Fitting a nanobody to an NfeD-like domain

The surface that this nanobody covered, on an NfeD-like C-terminal domain-containing protein from Pseudonocardiaceae, was built around two strands and the short loop between them. It offered greasy side chains to lean against and backbone to hydrogen bond with. Everything here, from the structures to each change in binding, came from computation, and none of it was measured.

The target sequence: MRAVDRSGAPDDPADPPVREPGRPRRTGAAEQATVHTMHADGSVTLLSDGGVLFDAGAAAVAEGGWRALRPGQRVTVLRRGRVVVAVVHPV

The starting nanobody: QVQLVESGGGLVQPGGRLRLSCAASGFTFPILSMQWYRQSPGTERELVAAIAISSGSTDYGDSVKGRFTISRDNAKTTVYLEMNSLKPEDTATYYCSAIDRLGSYWGRGTQVTVSS

Numbering runs sequentially along each chain, with no antibody scheme, and residues are the binder's unless I assign them to the target. In CDR1, L32 rested on target L47, while S33 and Q35 hydrogen bonded to the backbone of target G51. In CDR3, I99 lay against target L53, and the backbone of D100 bonded to target H36. This design began as the current lead, against which each candidate was judged.

The first candidate, L32T/R101T, was predicted to bind far more weakly than the current lead. L32 had covered target L47, while R101 only grazed target H36. The candidate could not be placed reliably on the target, so its new contacts were unknown. Shorter, more polar threonine may have been a poor substitute in that leucine pairing.

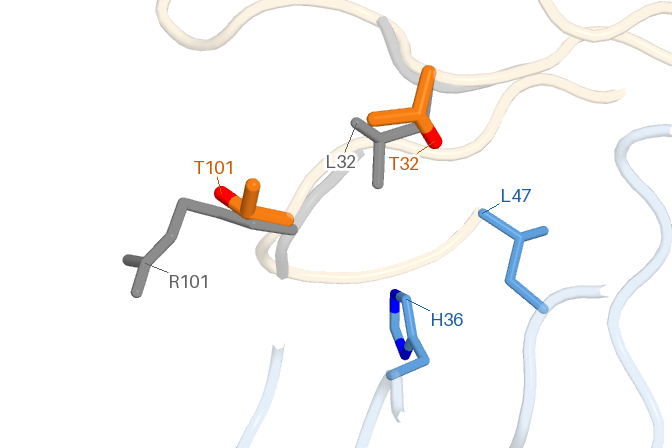
L32T/R101T is laid onto the earlier pose near target H36 and L47, with old side chains gray, new ones orange and target residues blue. Only one of the repeated predictions is pictured each time, with dashes for its possible hydrogen bonds; the text follows the consensus of the predictions, so the two can differ.

With I51G/G103D in place, predicted binding fell. I51 had brushed target G50 and G103 had brushed target H36, and no dependable arrangement emerged afterward. Such light contacts explained little, though adding one glycine and removing another could have altered the shapes of CDR2 and CDR3.

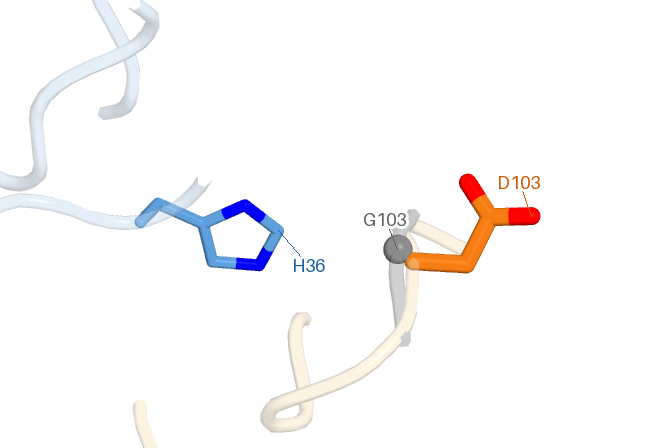
G103D is overlaid on the earlier pose beside target H36.

Following S57R/T58M, the nanobody was expected to bind much less tightly. Both CDR2 residues had skirted the target's loop, S57 near D49 and G50, and T58 near G50. Arginine might seem a natural partner for that aspartate, but the complex became uncertain, perhaps because the longer side chains lacked room.

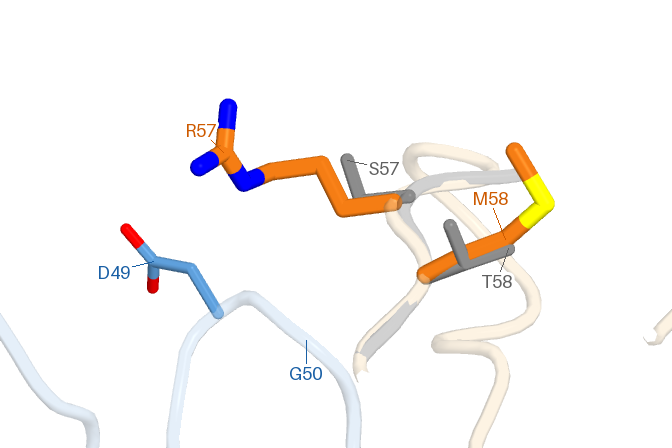
S57R/T58M is set onto the earlier pose by target D49 and G50.

After L32I/S104A, the computed affinity was far lower, and the binder found no convincing position. S104 had only skimmed target L53. Isoleucine is as greasy as leucine but branches nearer the backbone, so if position 32 was responsible, the contact with target L47 depended on shape too.

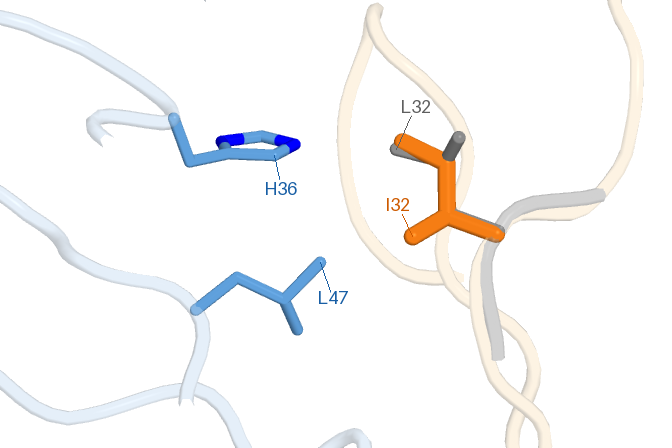
L32I is superimposed on the earlier pose with target H36 and L47.

Against the current lead, I99Y/L102N was much weaker in the prediction, with no trustworthy placement. I99 had sat on target L53, and L102 at the fringe of target H36. A bulky ring may have crowded the first site, or a polar amide may have suited the second poorly.

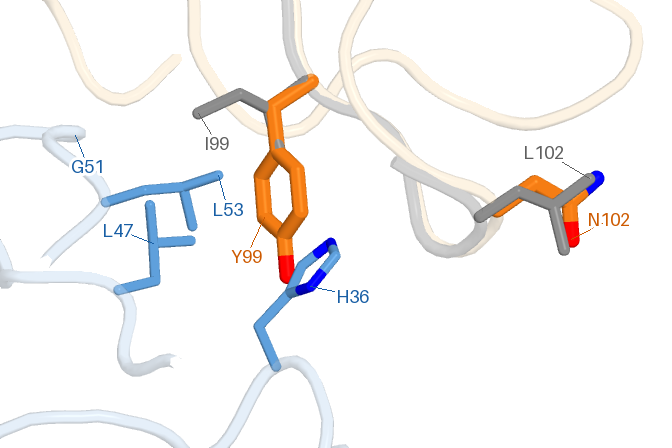
I99Y/L102N is laid onto the earlier pose among target H36, L47, G51 and L53.

With I99V/L102F in place, modelled binding rose. The smaller valine kept the contact with target L53, and F102 lightly touched target D5 as well as H36. The binder shifted, bringing A50 against target G51. Trimming position 99 may have let it settle closer, although neither mutation was tested alone. Both were carried forward in the new lead.

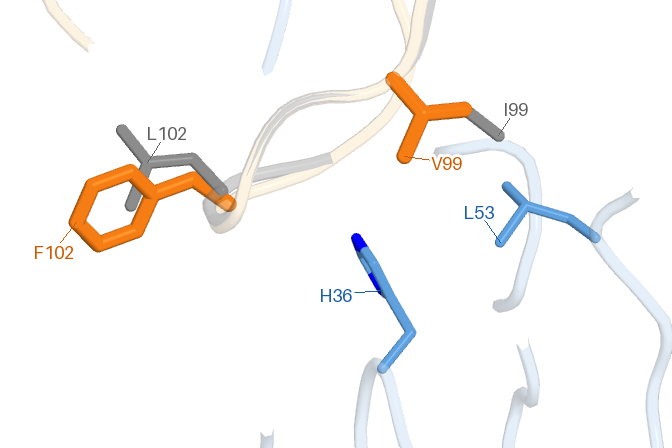
I99V/L102F appears with target H36 and L53, the old binder laid onto the new pose.

Following A52L/S57R, the binder was predicted to hold the target far less tightly, and its position was unresolved. A52 had lain at the edge of target D49, G50 and G51, with S57 alongside. Enlarging both plausibly crowded a loop that small residues could approach.

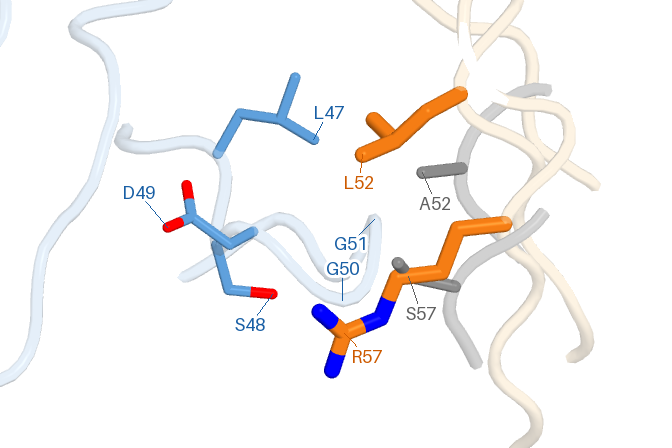
A52L/S57R is shown with the target stretch from L47 to G51.

After V99Y/G103K, the expected affinity was much lower, with no credible complex. V99 had rested on target L53, and G103 had just reached target H36. Tyrosine at 99 had now failed with different partners, suggesting limited space, though replacing the glycine could also have hurt.

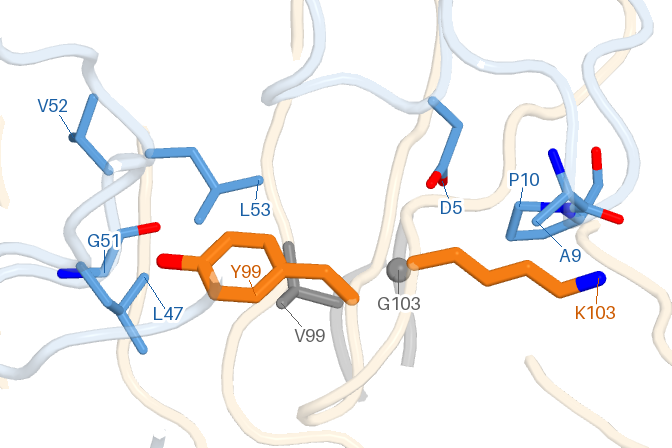
V99Y/G103K is overlaid on the earlier pose, with target residues including D5, L47 and L53.

Compared with the current lead, T58G/D100T was computed to be weaker. G58 still grazed target G50, and T100 kept the hydrogen bond to target H36, which needed only its backbone. The binder moved, but these contacts did not account for the loss.

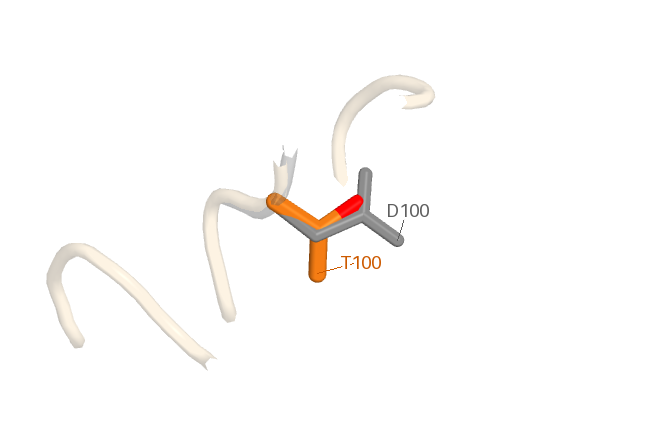
D100T is shown with no target residue close enough to be drawn.

With L32V/D59S in place, predicted binding fell sharply, leaving no reliable placement. In the lead, L32 met target L47 and D59 lay against target V52. Both replacements were shorter, so either might have fallen short of its partner.

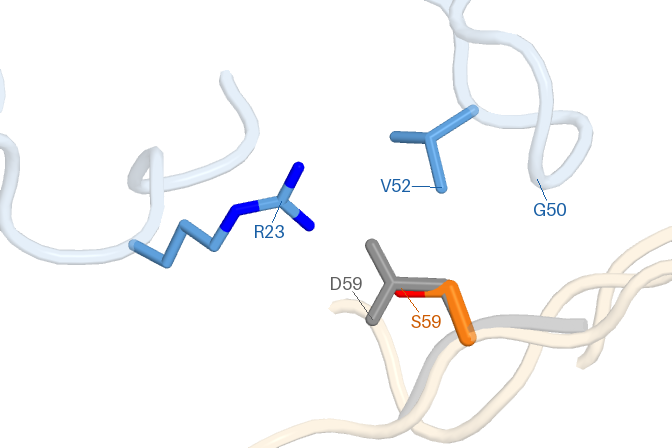
D59S is set onto the earlier pose near target R23, G50 and V52.

Following L32V/I51Q, the nanobody was expected to bind much less tightly, again without a settled position. I51 had made only glancing contact with target G50 and G51. Threonine, isoleucine and valine all branch close to the backbone, and their shared record at 32 hinted that target L47 called for leucine's shape, though each came with another mutation.

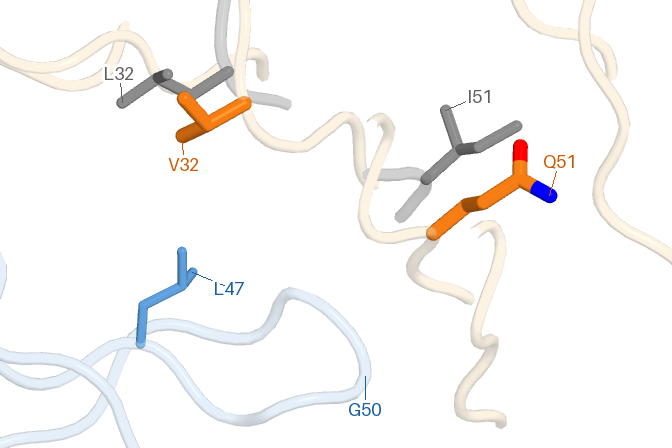
L32V/I51Q is shown with target L47 and G50.

After D59I/V99T, the modelled affinity was far lower, and the complex was uncertain. Isoleucine might have suited target V52, but it removed the acid at 59. Threonine kept valine's outline while bringing a hydroxyl to the position facing greasy target L53. Either could have been costly.

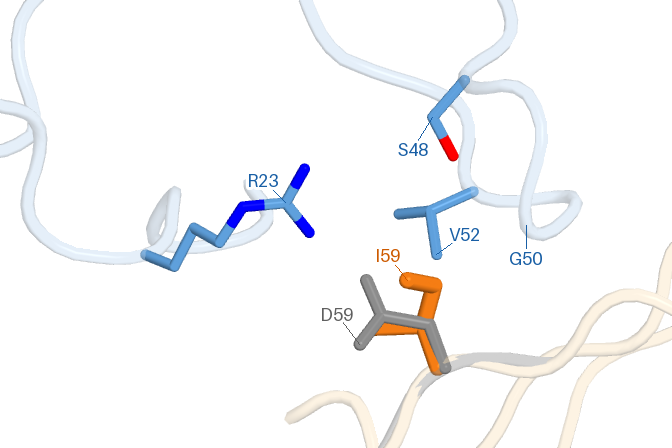
D59I is superimposed on the earlier pose with target R23, S48, G50 and V52.

V99I/F102S was predicted to be much weaker than the current lead, and could not be placed with confidence. Isoleucine had already sat against target L53 in the starting design, so suspicion fell more on serine, which removed the large ring near target D5 and H36.

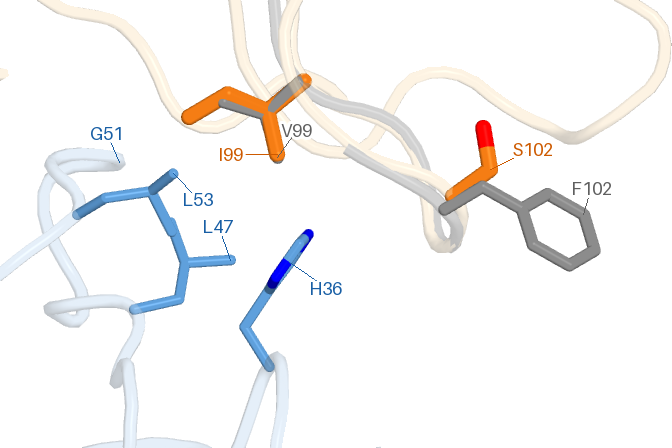
V99I/F102S is shown with target H36, L47, G51 and L53.

With F102Y/S104H in place, computed binding rose. Y102 brushed target H36 but no longer D5. S104, which in the lead hydrogen bonded to the backbone of target V4, gave way to a histidine lying against target L53 as the binder shifted. Covering that leucine with a ring may have outweighed the lost bond. This candidate became the current lead, with both mutations.

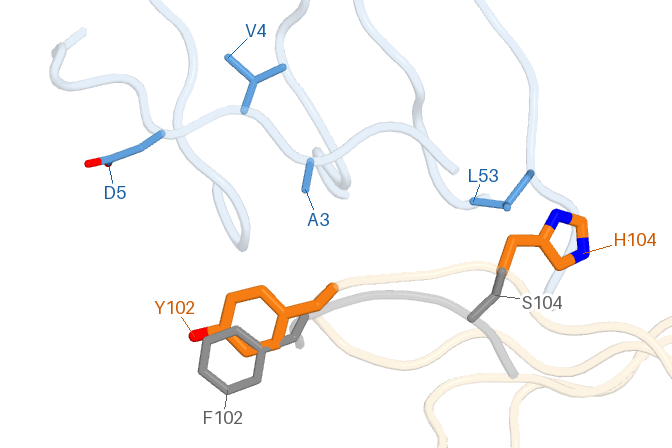
F102Y/S104H is shown with target A3, V4, D5 and L53.

Following D59E/Y102F, the binder was predicted to grip the target more tightly. D59 had leaned on target V52; the longer glutamate kept that contact, added target G50 and hydrogen bonded to target S48. The binder repositioned, A50 lost its contact with target V52, and F102 formed a backbone-to-backbone hydrogen bond with target A3. The earlier F102 had lacked that bond, so it probably reflected the new position as well. Both mutations passed into the lead.

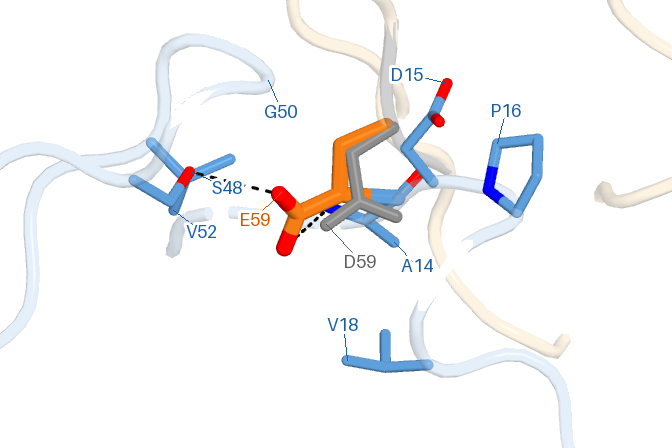
D59E appears with target residues including S48, G50 and V52, the old binder laid onto the new pose.

After D100Y/G103N, the expected affinity was much lower. Y100 made no lasting contact, so the backbone bond to target H36 was gone. N103 still grazed target H36 but lost glycine's light touch on target A3 and V4. The binder shifted and F102 met target P71, evidently too little compensation. The larger residues may have reshaped CDR3.

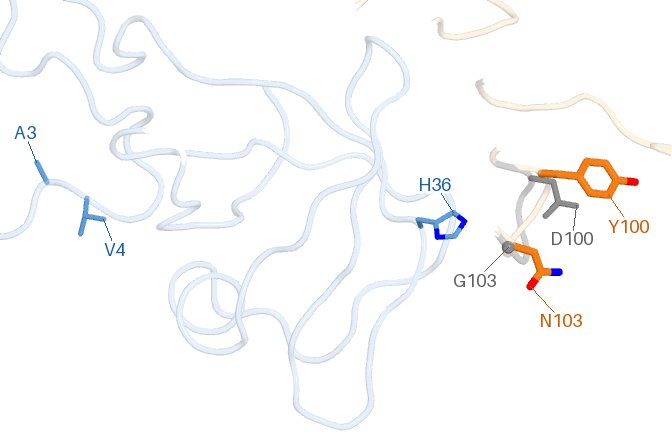
D100Y/G103N is shown with target A3, V4 and H36.

Relative to the current lead, E59D/G103R was weaker in the prediction. In a shifted complex, aspartate kept target V52 but lost G50 and the bond to S48, consistent with glutamate's extra reach mattering. R103 also lost touch with target A3 and V4, so the blame could not be assigned to one mutation.

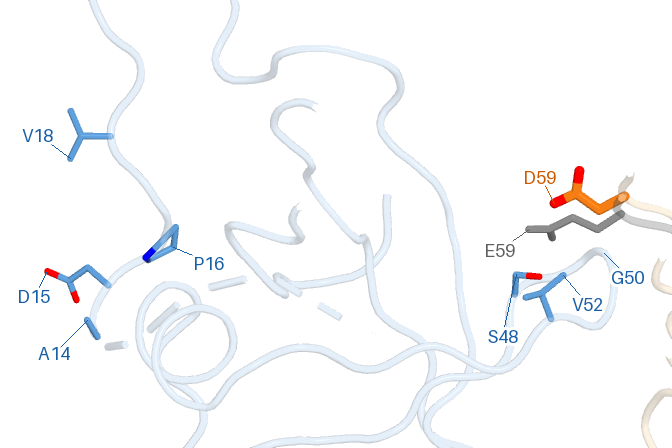
E59D is shown with target residues including S48, G50 and V52.

With Q35Y/S57Q in place, modelled binding fell steeply, and no dependable arrangement remained. Q35 had hydrogen bonded to the backbone of target G51, a role a rigid tyrosine would probably struggle to fill. Glutamine also added bulk where S57 had skirted target D49 and G50.

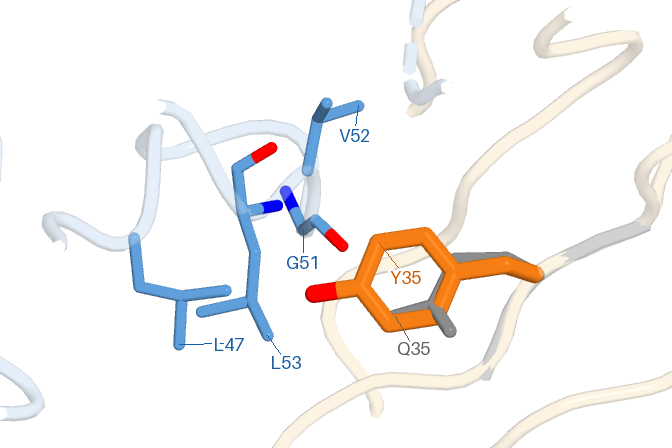
Q35Y is laid onto the earlier pose with target L47, G51, V52 and L53.

The best design overall was therefore the lead reached with D59E/Y102F. It differed from the start by D59E/I99V/L102F/S104H and was predicted to bind far better, although confidence in its interface was only moderate.

Its sequence: QVQLVESGGGLVQPGGRLRLSCAASGFTFPILSMQWYRQSPGTERELVAAIAISSGSTEYGDSVKGRFTISRDNAKTTVYLEMNSLKPEDTATYYCSAVDRFGHYWGRGTQVTVSS

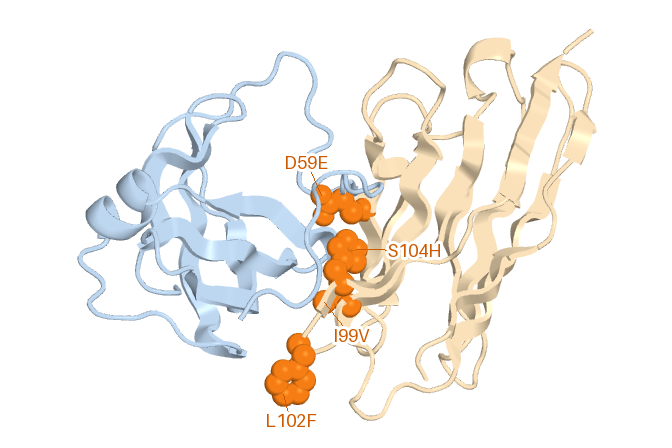
The whole final complex has the target in pale blue, the binder in pale orange and the side chains that differ from the start as orange spheres.

So what did this target want? The predictions favored nonpolar cover for its strands: leucine at 32 on target L47, the framework's own L47 on target V52, and a compact valine at 99 on target L53. Around the target's loop, they favored S33 and Q35 bonding to the backbone of G51, a small A50 against that glycine, and a glutamate at 59 long enough to reach target S48. In CDR3, they favored aspartate at 100 and phenylalanine at 102, their backbones bonded to target H36 and A3 respectively, and histidine at 104 lying across target V4 and L53.

The predictions argued against branching near the backbone at 32, tyrosine at 35 or 100, tyrosine or threonine at 99, small polar residues at 102, extra bulk at 52 and 57, and replacing G103. Because mutations always came in pairs, these remained inferences about individual positions, best taken as a guide to what the predictions favored.